Target, a HypC/HybG/HupF family hydrogenase formation chaperone from Pseudomonadota: MCLGVPMRITEIEGFNARCEARGIERKASLFLLQHENLQVGDMVMIHVGHAIQKMTEEEAQTAWDLYDEMFEAEAAEREAAAQAGDHVGAGHARDRAKG

Starting antibody Fv: VH: QVELVQSGAEVKKPGESLKISCKGSGYDDDDLLIGWVRQAPGKGLEWMGIILPFNSVTRYSPSFQGQVTISADKSISTAYLQWSSLKASDTAMYYCARLIQKDDHLFFAYWGQGTLVTVSS VL: DIALTQPASVSGSPGQSITISCTGTSSNIGGYDGVSWYQQHPGKAPKLMIYEDSKRPSGVSNRFSGSKSGNTASLTISGLQAEDEADYYCSSIDRSKAEFVFGGGTKLTVL

The site centred on the target's hydrophobic loop residues Phe15, Phe31 and Leu32, with His47, Val48, His50 and Ile52 alongside and polar Glu13, Asn16 and Gln34 nearby. Binder residues are marked HC (heavy chain) or LC (light chain) and numbered sequentially along each chain; unmarked residues are the target's. All structures were predicted, and the binding outcomes were computed from their interfaces rather than measured.

## Round 1: HC 31 and 33

HC Asp31 to Tyr was paired with HC Leu33 to His. The aspartate had rested against Val48, the leucine against Leu32 and His50. The pair was predicted to weaken binding greatly. No reliable pose emerged, so either the extra bulk or the polar ring beside Leu32 could have been responsible.

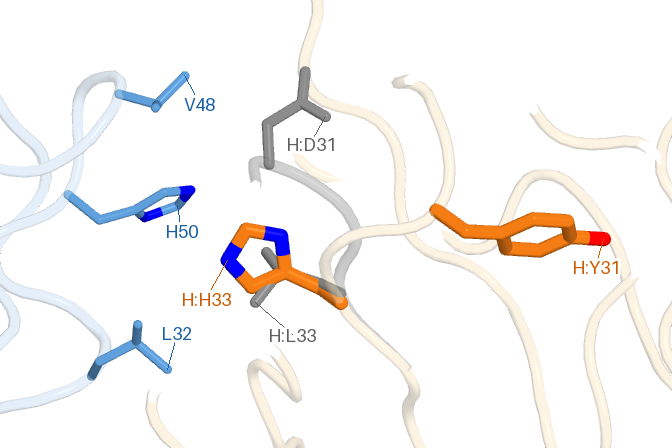
HC Leu33 to His and HC Asp31 to Tyr, overlaid on the earlier pose near Leu32, Val48 and His50, with old side chains gray, new ones orange and target residues blue. Throughout, dashed lines are the polar contacts of just the one model drawn; some don't hold up in repeat predictions, and the text doesn't count them.

## Round 2: HC 54

HC Phe54 to Met replaced a ring lying against His47. The predicted binding call was no change. Methionine only grazed Cys2 and His47, suggesting that the aromatic contact had contributed little. The starting design remained the current lead.

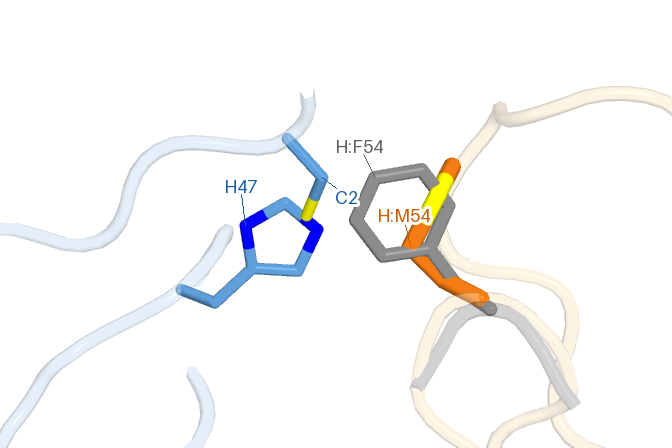
HC Phe54 to Met, with Cys2 and His47.

## Round 3: HC 104

HC Asp104 to Gln removed a charge from a residue touching Asn16. The predicted outcome was no change in affinity. Glutamine kept that contact, which apparently needed no charge, but was not carried forward.

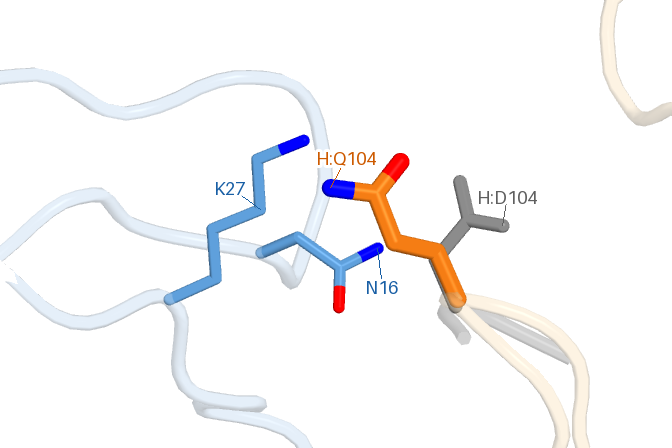
HC Asp104 to Gln, with Asn16 and Lys27.

## Round 4: HC 55

HC Asn55 to Asp altered a CDR-H2 residue that only brushed Ile52. It strengthened predicted binding and gave a new current lead. Aspartate hydrogen-bonded to His47 and settled against both His47 and Ile52. Since the two side chains are similar in size, the carboxylate's strength as a hydrogen-bond acceptor probably made the difference.

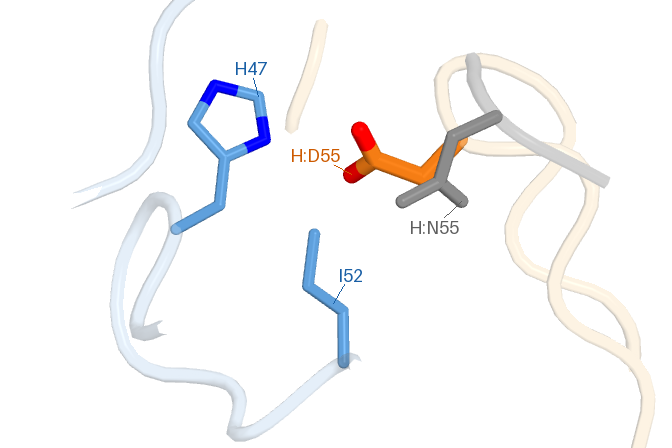
HC Asn55 to Asp, with His47 and Ile52.

## Round 5: HC 104 and LC 93

HC Asp104 to Gly came with LC Ile93 to Arg. The aspartate had touched Asn16, now with a backbone hydrogen bond too, while the isoleucine lay against Phe15 and Phe31. The computed call was a large loss, with no dependable pose. Burying a charge beside two phenyl rings was a plausible cause, though glycine could also have loosened CDR-H3.

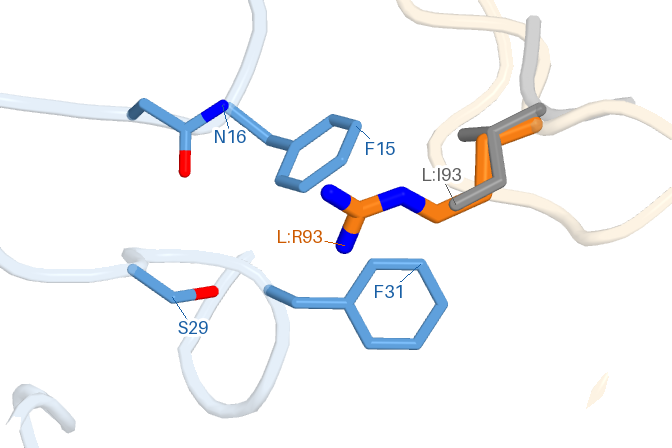
LC Ile93 to Arg, overlaid on the earlier pose near Phe15 and Phe31.

## Round 6: HC 52 and 104

HC Leu52 to Tyr changed a residue touching Leu32 and His50, and HC Asp104 to Asn changed the partner of Asn16. The predicted outcome was a loss of affinity. Tyrosine additionally reached Ile52, but the backbone hydrogen bonds to Asn16 and from LC Lys97 to Gln34 disappeared, as did HC Asp30's contact with His47. The larger ring may have shifted the interface, although its effect was not isolated.

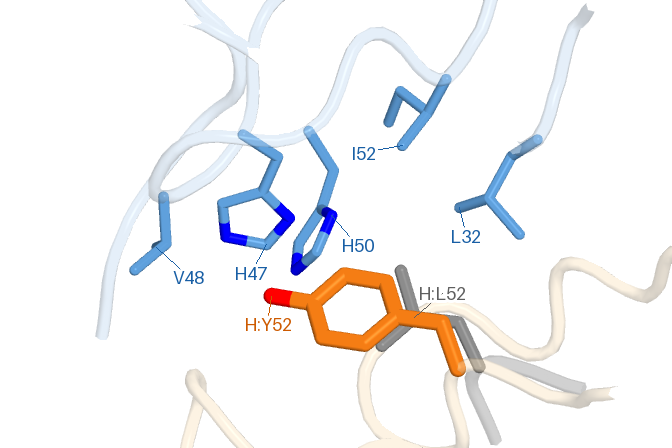
HC Leu52 to Tyr, with Leu32, His50 and Ile52.

## Round 7: HC 101 and LC 96

HC Gln101 to Leu was combined with LC Ser96 to Thr. The glutamine had hydrogen-bonded to His50, and the serine had skimmed Gln34. The pair strengthened modelled binding, and both joined the current lead.

Leucine nestled against Ser29, Gly49 and His50, while threonine still only skimmed Gln34. Elsewhere, HC Asp30 gained a hydrogen bond to His47, HC Asp31 contact with Val48, and HC Asp104 a salt bridge with Lys27. Broader nonpolar packing may have outweighed the lost hydrogen bond, but neither mutation was tested alone.

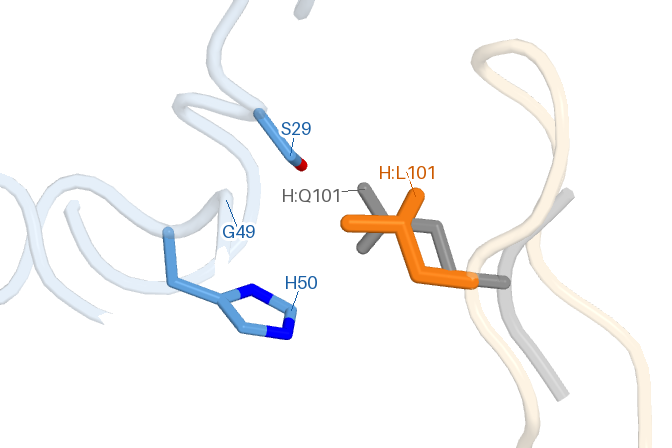
HC Gln101 to Leu, with Ser29, Gly49 and His50.

## Round 8: LC 97

LC Lys97 to Leu changed a CDR-L3 residue with a backbone hydrogen bond to Gln34. The predicted binding call was no change, so lysine stayed. Leucine made no lasting target contact and LC Ala98 slipped off Phe15, suggesting some tolerance along this edge.

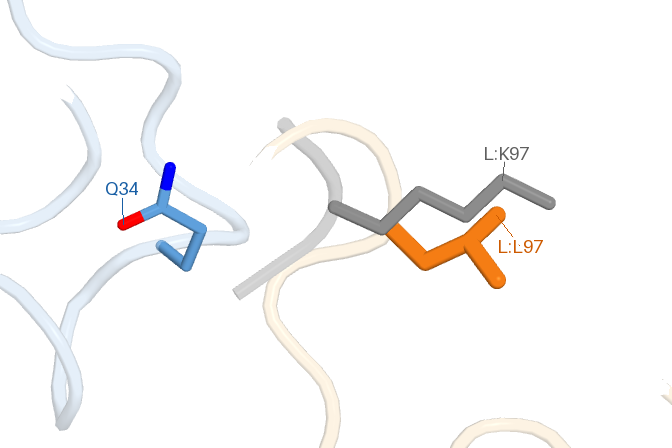
LC Lys97 to Leu, with Gln34.

## Round 9: HC 106 and LC 32

HC Leu106 to Gln and LC Tyr32 to Val replaced residues touching Phe31 and Phe15, respectively. The predicted outcome was a large loss of affinity. Neither replacement held a contact, and although HC Leu101 reached Phe31, other contacts with Asn16, Ser29 and His50 fell away. The phenylalanines were probably poorly covered by a more polar partner and a shorter one.

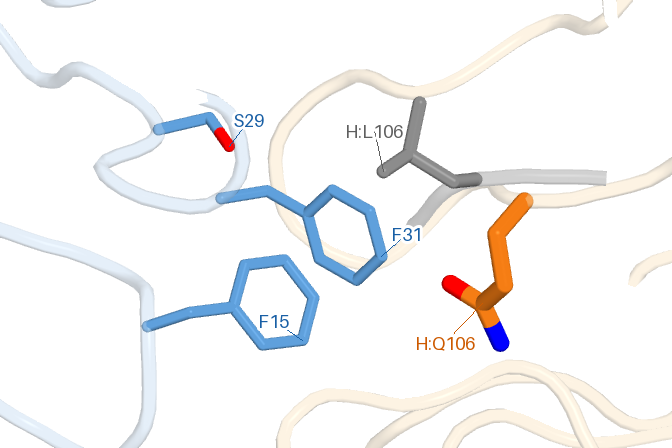
HC Leu106 to Gln, with Phe15, Ser29 and Phe31.

## Round 10: HC 57 and 59

HC Val57 to Ala accompanied HC Arg59 to Gln. Valine had touched Leu32 and Ile52, while arginine had lain along Phe31, Leu32 and Gln34 and hydrogen-bonded to the Phe31 backbone. The pair weakened predicted binding severely, leaving no trustworthy pose. Shortening both side chains likely removed support around Leu32.

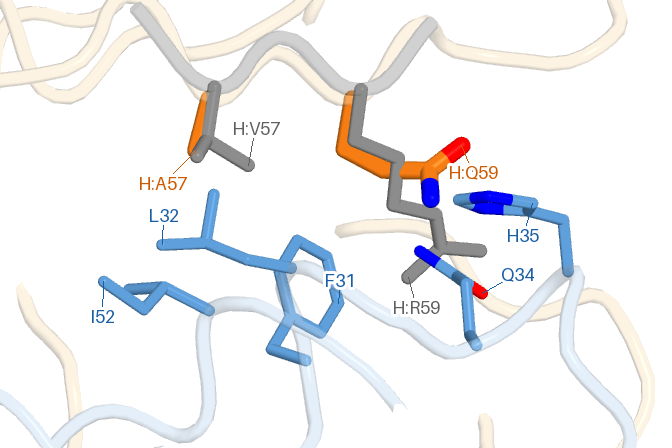
HC Arg59 to Gln and HC Val57 to Ala, with Phe31, Leu32, Gln34 and Ile52.

## Round 11: LC 97 and 98

LC Lys97 to Leu returned with LC Ala98 to Ser. Lysine had made the backbone hydrogen bond to Gln34, and alanine had touched Phe15, Phe31 and Gln34. The computed call was a loss. Leucine merely brushed Gln34, and serine kept Gln34 but left both rings. Since the leucine alone had been tolerated, the serine or the combination seemed responsible.

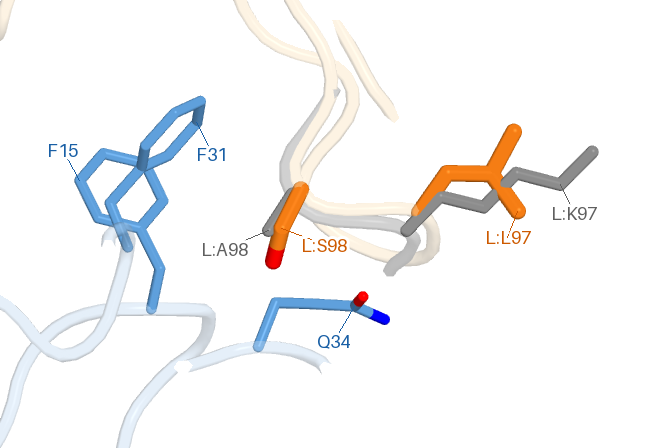
LC Ala98 to Ser and LC Lys97 to Leu, with Phe15, Phe31 and Gln34.

## Round 12: HC 50 and 104

HC Ile50 to Val trimmed a residue against Phe31 and Leu32, while HC Asp104 to Asn neutralised the partner of Asn16 and Lys27. Predicted affinity was about unchanged, and neither was kept. Valine hardly reached its neighbours and asparagine retained only packing against Asn16, so the salt bridge and backbone hydrogen bond looked dispensable.

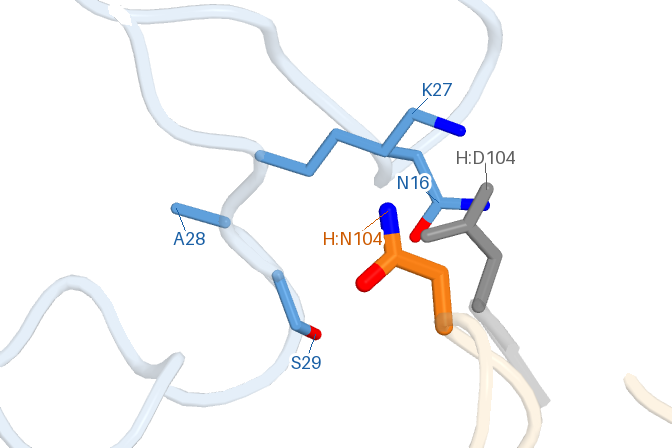
HC Asp104 to Asn, with Asn16 and Lys27.

## Round 13: LC 93

LC Ile93 to Phe put a ring where isoleucine had met Phe15 and Phe31. It was predicted to weaken binding greatly, and no convincing pose formed. Together with the arginine variant, this suggested a space too tight for larger side chains, even hydrophobic ones.

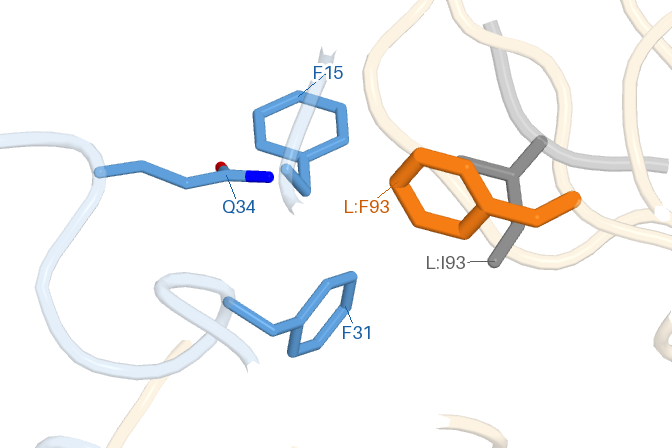
LC Ile93 to Phe, with Phe15, Phe31 and Gln34.

## Round 14: HC 57 and 104

HC Val57 to Leu enlarged a residue against Leu32 and Ile52, and HC Asp104 to Gln replaced the partner of Asn16 and Lys27. The predicted binding call was a large loss.

Leucine kept valine's neighbours. Glutamine traded the salt bridge and Asn16 hydrogen bond for bonds to the Ala17 and Ala28 backbones, while HC Asp30 left Val48 and HC Leu52 left His50. The longer side chains may have displaced the binder. Glutamine had been tolerated in round 3, but before the salt bridge appeared, so leucine could not take sole blame.

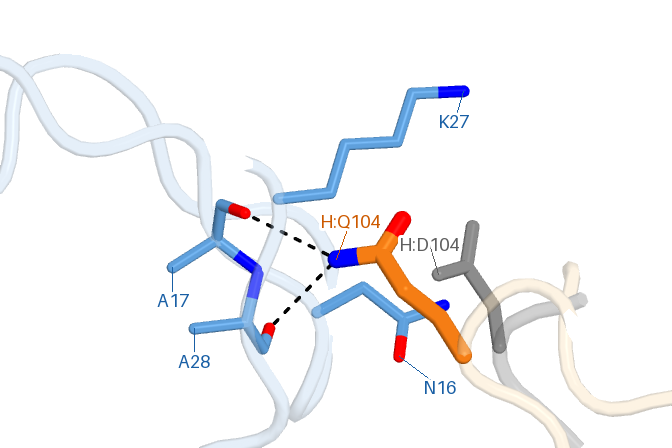
HC Asp104 to Gln, with Asn16, Ala17, Lys27 and Ala28.

## Round 15: HC 53

HC Pro53 to Val changed a CDR-H2 residue without any persistent target contact. The predicted outcome was a gain of affinity, and it entered the current lead. Valine also stayed off the target, but neighbouring HC Leu52 reached Val48. Meanwhile, HC Asp30 lost Val48 and LC Lys97 lost its bond to Gln34. Removing proline may have let the loop settle differently, though the contacts did not clearly explain the gain.

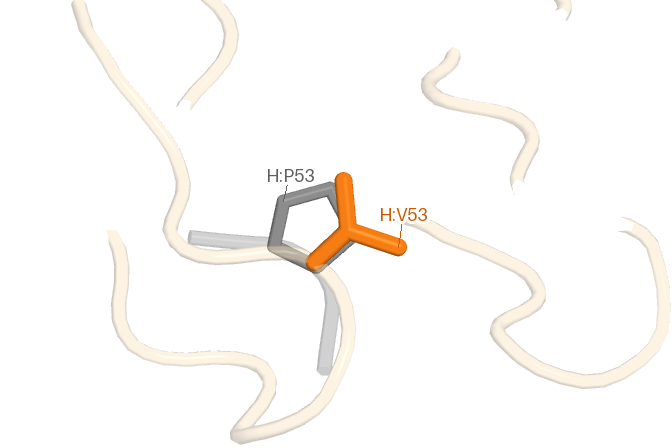
HC Pro53 to Val, with no target residue close enough to draw.

## Round 16: LC 98

LC Ala98 to Ser was tried alone, at the position touching Phe15, Phe31 and Gln34. It left predicted binding about unchanged, and alanine stayed. Serine lost Phe15 but held Phe31 and Gln34. The loss in round 11 may therefore have reflected the combination, or the different lead it was made on.

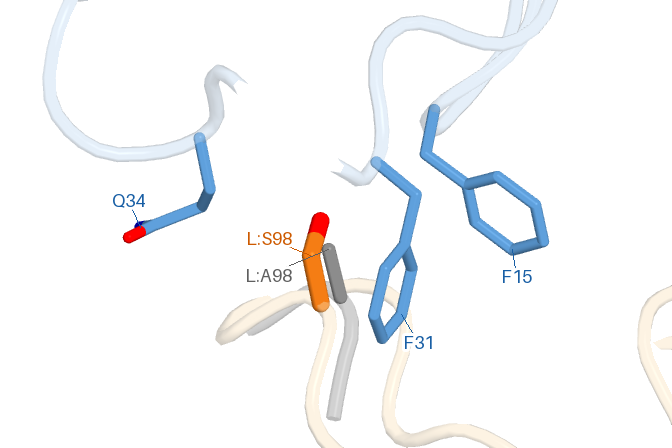
LC Ala98 to Ser, with Phe15, Phe31 and Gln34.

## What the predictions favored

The best design carried HC Pro53 to Val, HC Asn55 to Asp, HC Gln101 to Leu and LC Ser96 to Thr. Its interface was confidently modelled, and its predicted binding was far better than at the start.

Final sequence: VH: QVELVQSGAEVKKPGESLKISCKGSGYDDDDLLIGWVRQAPGKGLEWMGIILVFDSVTRYSPSFQGQVTISADKSISTAYLQWSSLKASDTAMYYCARLILKDDHLFFAYWGQGTLVTVSS VL: DIALTQPASVSGSPGQSITISCTGTSSNIGGYDGVSWYQQHPGKAPKLMIYEDSKRPSGVSNRFSGSKSGNTASLTISGLQAEDEADYYCSSIDRTKAEFVFGGGTKLTVL

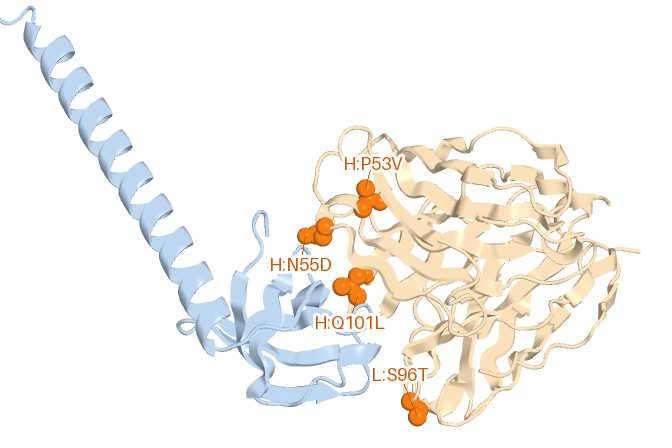
The final complex, with the target pale blue, the binder pale orange and the mutated side chains as orange spheres.

The predictions favored closely fitted hydrophobic cover over Phe15, Phe31 and Leu32. That meant aliphatic side chains at LC 93 and HC 33, 52, 57 and 106, an aromatic at LC 32, and a small residue at LC 98, with HC Arg59 reaching the Phe31 backbone. Much of this rested on paired mutations, and LC Ile93 was the clearest single case.

Around that core, they favored a carboxylate at HC 55 facing His47, valine over proline at HC 53, and probably leucine at HC 101 against His50. HC 50, HC 54, HC 104 and LC 97 tolerated some change. The things to avoid were extra bulk, new charge or polarity in the hydrophobic core, and shortening several of its supports at once.